Design review of a minibinder against a Glaciimonas cupin

The target was a cupin from Glaciimonas sp. PCH181, possibly a single domain of the full protein.

Target sequence: MEREEFANILLNEGFAEGIVVDKESNGFLDSHVHPFEAKALILSGELSLRVGDTEQLYQPGQVFHLPANTLHSERYGSVGVSYLVGRK

Starting binder, 64 residues: PPSLEELLRNRRFRFALKRAMRERIREILERAGLGDQIPFVLGAFEDMWDFFEQELRREARRAR

Computed backbone of the complex, before any changes:
Amino acid sequence: MEREEFANILLNEGFAEGIVVDKESNGFLDSHVHPFEAKALILSGELSLRVGDTEQLYQPGQVFHLPANTLHSERYGSVGVSYLVGRK
Amino acid sequence: PPSLEELLRNRRFRFALKRAMRERIREILERAGLGDQIPFVLGAFEDMWDFFEQELRREARRAR
């Protein structure tokens, strides 16, 4: 998915204007929750997202979606990850 | 010695500072018997850190 197309999806679905988030190489973010829904487009690098027993890898052009209050952990690739995230 | 401004421009320093703050938050909550709150508080800290990074980028542009 292209960045402009994703930005339009965020707008049409009522997400706040997207912000770019960068994560460190080979980083790990232990289990946490957010009180908001999040949708994000991977711009560069890789993100592995774990929800319960399911782990999924996201690469540039892919979108992840997390409902509000979903317990998850994150692992980043060898060059980290950069993504554009909208929150609602 | 590097100025605060030079340190804040350094991505490695910012990542190290973030890790240190997360560890301290976890330690405080565990000591207080609030271990069940850790996922929520660390999630909130992540959000605050993301907006802090965005503000650093905005301020760097204004300082030009």

The site comprised the target's strand residues Ile19 to Lys23 and Arg87, with loop residues Glu24, Leu29 to Phe36 and Leu71. The binder met it with its second and third helices. Nothing here was measured: the structures and effects on binding are a prediction model's estimates, presumably sensible ones.

Round 1 tried F51M in the third helix, and predicted binding was weaker. The binder's Phe51 had only grazed the target's Ile19 and Arg87. With methionine, the binder could not be placed reliably, which so marginal a contact does not explain. The starting design remained the current lead.

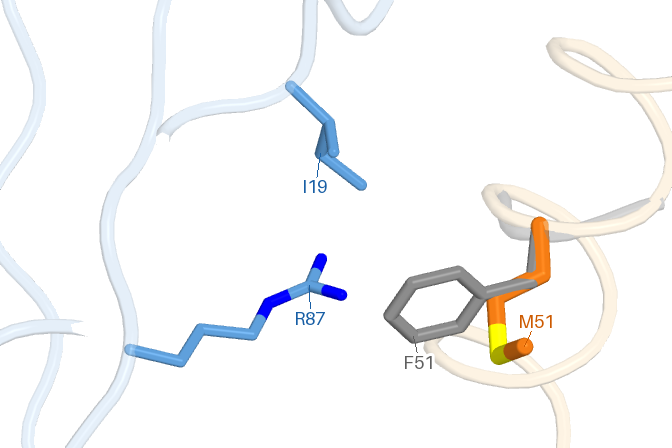
F51M overlaid on the earlier pose near Ile19 and Arg87, with the old side chain gray, the new one orange and target residues blue. Only one of the repeated predictions is pictured each time, with dashes for its possible hydrogen bonds; a bond that most other predictions lack is treated as absent in the text.

Round 2 combined S3T, E46S and F51E, and the modelled interaction got weaker. The binder's Ser3 had no stable contact, but Glu46 had formed a salt bridge with the target's Lys23 and rested against Leu29. No dependable pose emerged to show which swap mattered, and all were dropped.

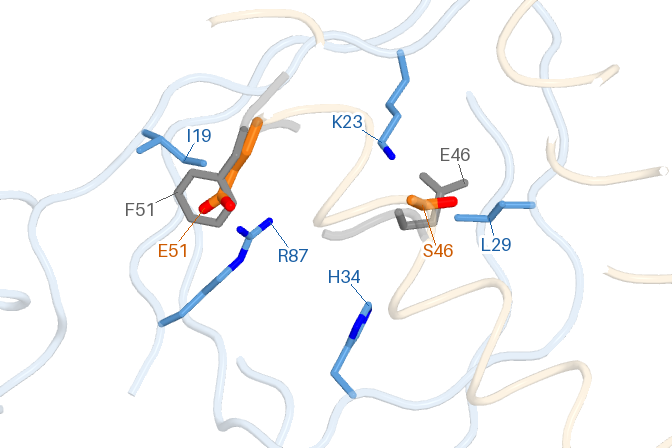
F51E and E46S overlaid on the earlier pose, with the target's Ile19, Lys23, Leu29, His34 and Arg87.

Round 3 made F51D, and the design was predicted to bind far more tightly. Where phenylalanine had hardly reached the target, aspartate formed a salt bridge with its Arg87. A short acid beside that positive charge apparently outweighed the loss of a hydrogen bond from the binder's Gly43 backbone to the target's His34. This became the current lead.

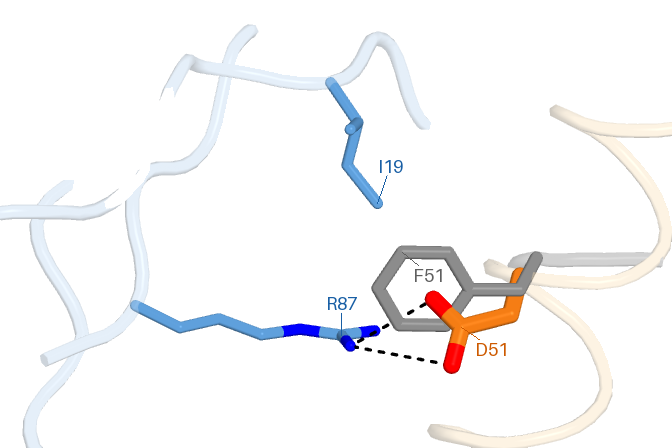
F51D beside the target's Ile19 and Arg87.

Round 4 paired K18F with D51V, and predicted binding fell sharply. In the second helix, Phe18 replaced a lysine lying near the target's like-charged Lys23 and settled against Leu29. Val51, however, made no lasting contact. Losing the Arg87 bridge was the likeliest cause, although the swaps were not separated. Neither was kept.

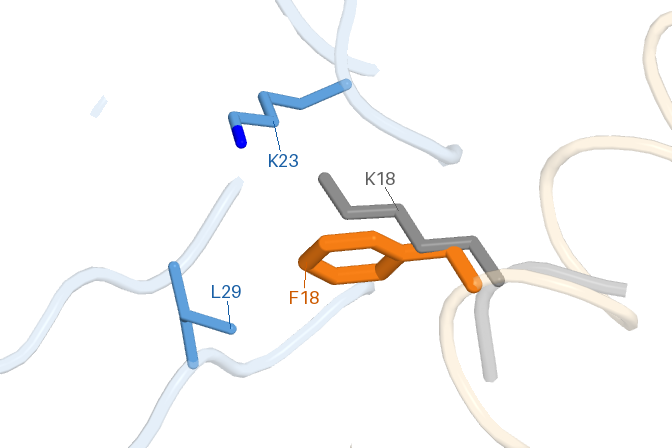
K18F with the target's Lys23 and Leu29.

Round 5 brought R9M, R11K and I28T, and the modelled interaction got stronger. The binder's Arg11 had only brushed the target's Asp22, whereas Lys11 formed a salt bridge with it. Positions 9 and 28 had no steady target contact before or after. The bridge was a plausible reason, but credit belonged to the set, which entered the current lead.

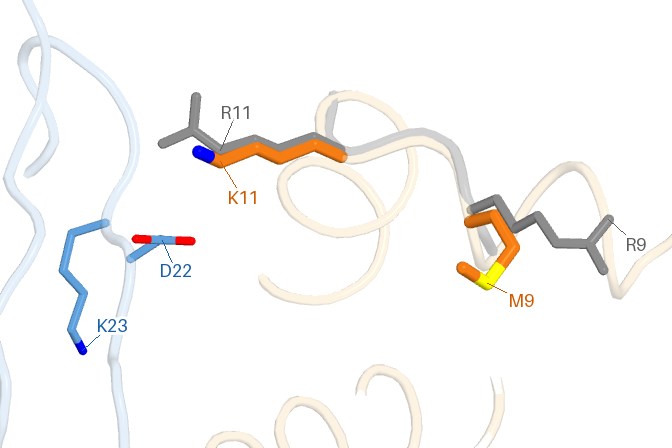
R11K and R9M, with the target's Asp22 and Lys23.

Round 6 tested K18E, E46L and D47L, giving much weaker predicted binding. The binder's Glu18 paired with the target's Lys23, but Leu46 gave up its own bridge to that lysine while lying against Leu29 and His32. Leu47 touched Phe36 and Arg87 but lacked the hydrogen bonds Asp47 had made with His34 and, through backbone, Arg87. Hydrophobic contact seemed a poor substitute for these polar links, and the swaps were discarded.

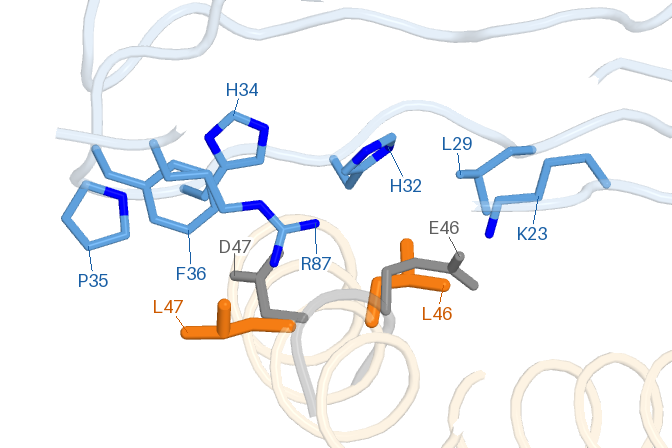
D47L and E46L among the target's Lys23, Leu29, His32, His34, Phe36 and Arg87.

Round 7 introduced P1M, M21I and D51E, and the modelled interaction became far weaker. The binder's Pro1 and Met21 had made no regular contact, while Asp51 had bridged to the target's Arg87. Glutamate's extra length may have suited that spot poorly, but with accompanying swaps and no trustworthy pose this was conjecture. The current lead stood.

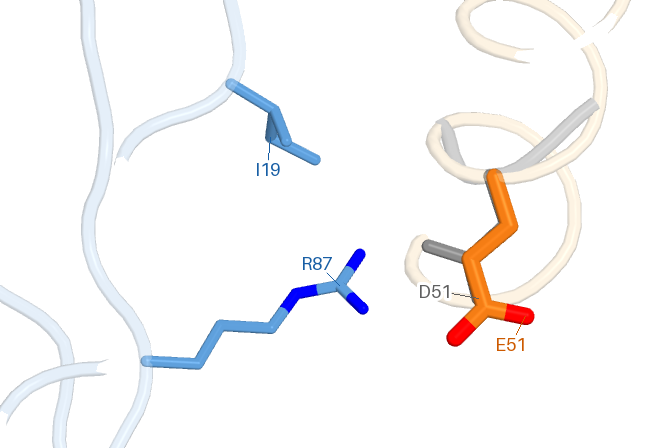
D51E overlaid on the earlier pose, near the target's Ile19 and Arg87.

Round 8 made P1G and D50E, and the variant was predicted to bind more weakly. Position 1 stayed out of contact. Like Asp50, Glu50 lay against the target's Val21 and bridged to Arg87, and it also reached Lys23. Meanwhile, the binder's Arg19 lost its packing against the target's Glu24. The pair was set aside.

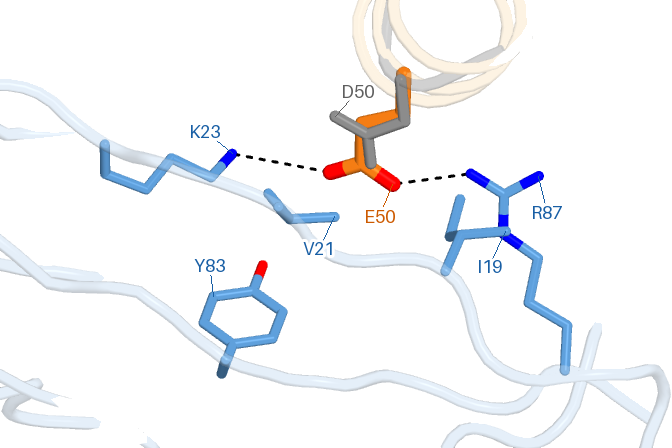
D50E with the target's Ile19, Val21, Lys23, Tyr83 and Arg87.

Round 9 combined R19K, P39L and D47E, and predicted binding dropped steeply. The binder's Arg19 had bridged to the target's Glu24, and Asp47 had hydrogen-bonded to His34. Pro39 had nestled against His32 and Leu71, with a backbone-to-backbone hydrogen bond to Val33. Both charges were preserved, so shape may have mattered, but the pose was too uncertain to tell. Nothing was carried forward.

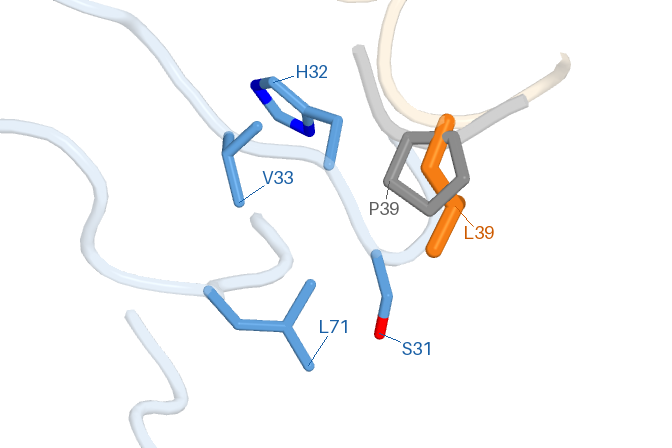
P39L with the target's Ser31, His32, Val33 and Leu71.

With E46L and R57Q in round 10, the modelled interaction weakened greatly. Leu46 again contacted the target's Leu29 and His32 without the Lys23 bridge. The binder's Arg57 had bridged to Asp22, packed against Val20 and hydrogen-bonded to its backbone, whereas the shorter, neutral Gln57 held none of these. Either loss could have contributed, and both swaps were rejected.

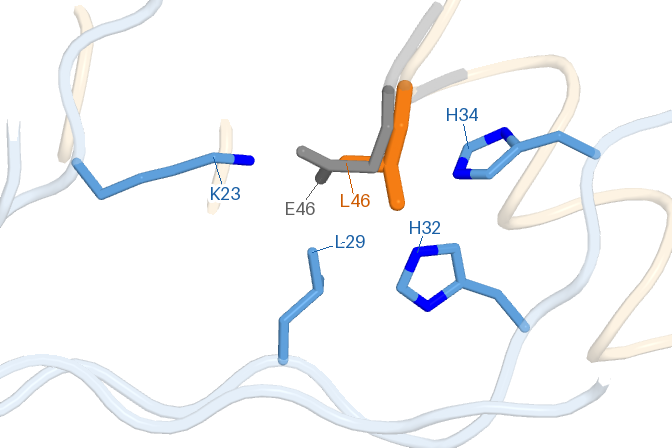
E46L near the target's Lys23, Leu29, His32 and His34.

Round 11 tried D50E alone, and the design was expected to bind more weakly. Glu50 again kept the target's Val21 and Arg87 and added a bridge to Lys23. The contacts did not explain the decline, but an added salt bridge evidently guaranteed no gain. Asp50 stayed.

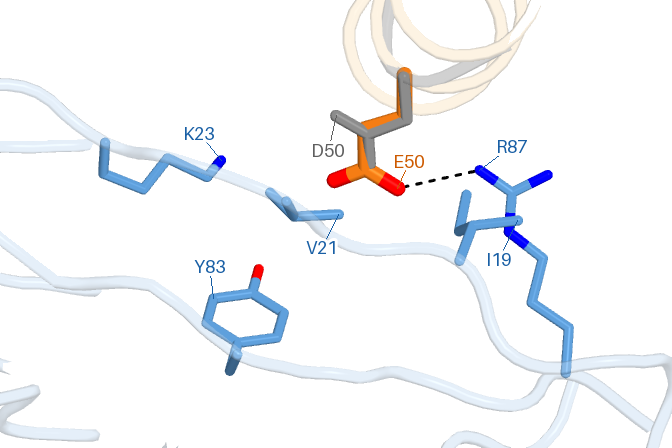
D50E amid the target's Ile19, Val21, Lys23, Tyr83 and Arg87.

Round 12 applied R19Y, D47Y and D50I, and predicted binding was far weaker. The binder's Tyr19 lost touch with the target's Glu24. Tyr47 lay against His34, Pro35 and Phe36 without aspartate's hydrogen bonds, and Ile50 kept Val21 but not the Arg87 bridge. Stripping so much charge from a polar interface was probably costly, and the current lead was unchanged.

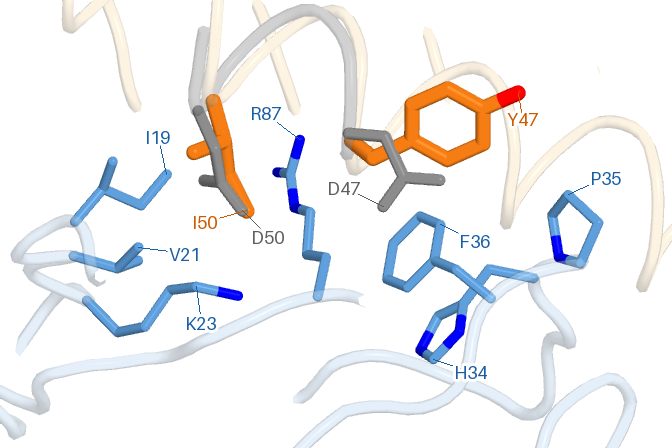
D47Y and D50I with the target's Val21, His34, Pro35, Phe36 and Arg87.

Round 13 paired F40Y with W49A, and the binder was predicted to bind more tightly. Tyr40 rested on the target's Val33 as phenylalanine had, and position 49 had no persistent target contact with either side chain. Elsewhere, the binder's Arg26 gained a bridge to the target's Asp30, while Asp50 no longer bridged to Arg87. The Arg26 bridge had also appeared in weaker variants, so the gain had no clear explanation. Both swaps joined the current lead.

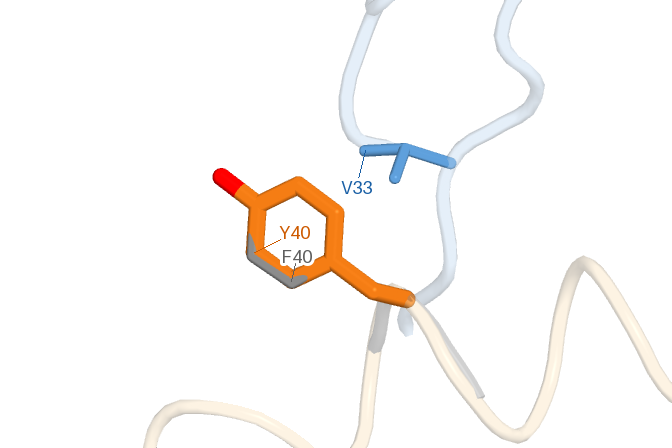
F40Y beside the target's Val33.

Round 14 tested E46S, D50E and A63R, and predicted binding hardly changed. The binder's Ser46 only skimmed the target's Lys23 and Leu29, while Glu50 added bridges to Lys23 and Arg87 to its Val21 contact. Position 63 made no steady contact. Glu50 may have compensated for the missing Glu46, but the set was not adopted.

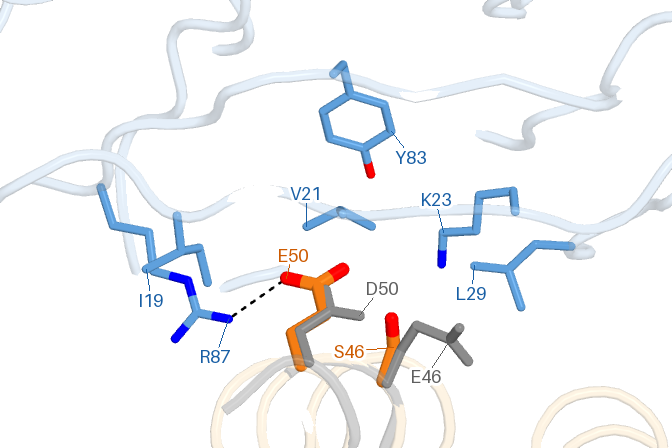
D50E and E46S with the target's Val21, Lys23, Leu29 and Arg87.

Round 15 made E27R and D50E, leaving the modelled interaction about the same. The binder's position 27 had no stable contact with either charge. Glu50 once more bridged to the target's Lys23 and Arg87, this time with Glu46 present, yet brought no evident benefit. The current lead held.

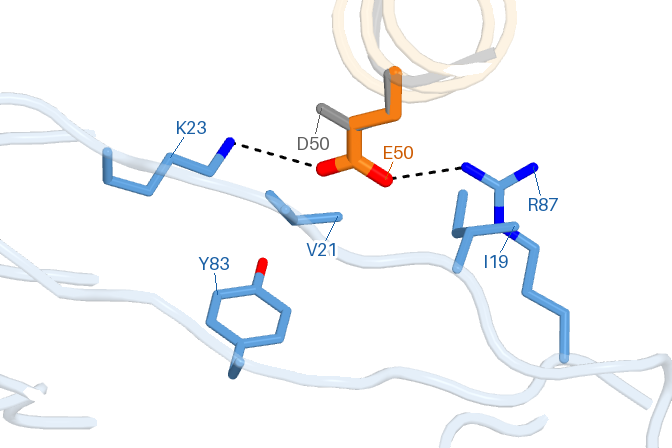
D50E near the target's Ile19, Val21, Lys23, Tyr83 and Arg87.

Round 16 combined K11E, F15L and Y40F, and the variant was predicted to bind much more weakly. The charge reversal at binder position 11 removed the bridge to the target's Asp22. Leu15 touched only Glu24, where the larger Phe15 had also covered Asp22 and Lys23. Phe40 retained Val33. A loosened hold around Asp22 was a likely cause, though no swap was isolated, and none was kept.

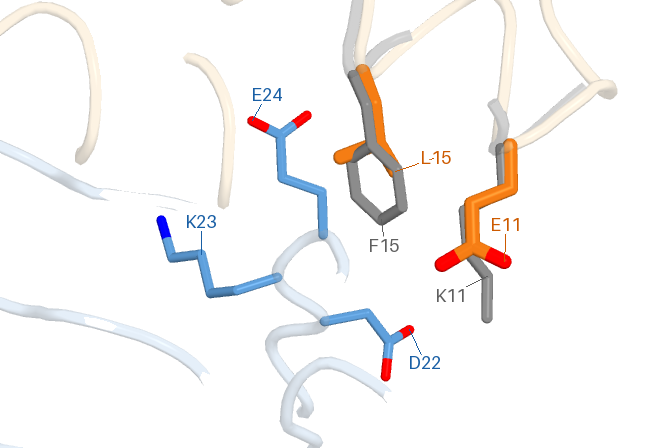
F15L and K11E with the target's Asp22, Lys23 and Glu24.

The best design came from round 13 and carried R9M, R11K, I28T, F40Y, W49A and F51D. It had a confidently modelled interface and was predicted to bind far more tightly than the start.

Final sequence: PPSLEELLMNKRFRFALKRAMRERIRETLERAGLGDQIPYVLGAFEDMADDFEQELRREARRAR

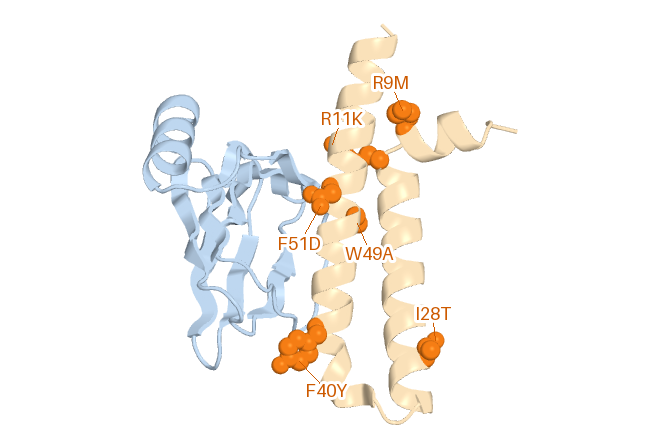
The whole final complex, with the target pale blue, the binder pale orange and side chains that differ from the start as orange spheres.

Overall, the predictions favored matching this target's charges with side chains of suitable reach. The clearest preference was for aspartate at binder position 51, facing the target's Arg87. Evidence from combined swaps supported Lys11 and Arg57 at the target's Asp22, Arg19 at Glu24, an acid such as Glu46 at Lys23, and Asp47 hydrogen-bonded to His34. The favored packing put the binder's Phe15 across the target's Asp22 to Glu24, Pro39 against His32 and Leu71, and an aromatic residue at position 40 on Val33.

The predictions argued against trading the polar links at binder positions 46, 47, 51 and 57 for hydrophobic or neutral side chains, although Ser46 was tolerated alongside Glu50. They also discouraged lengthening the acids: designs with glutamate at 47 or 51 fared worse, and those with it at 50 were no better despite the added bridging.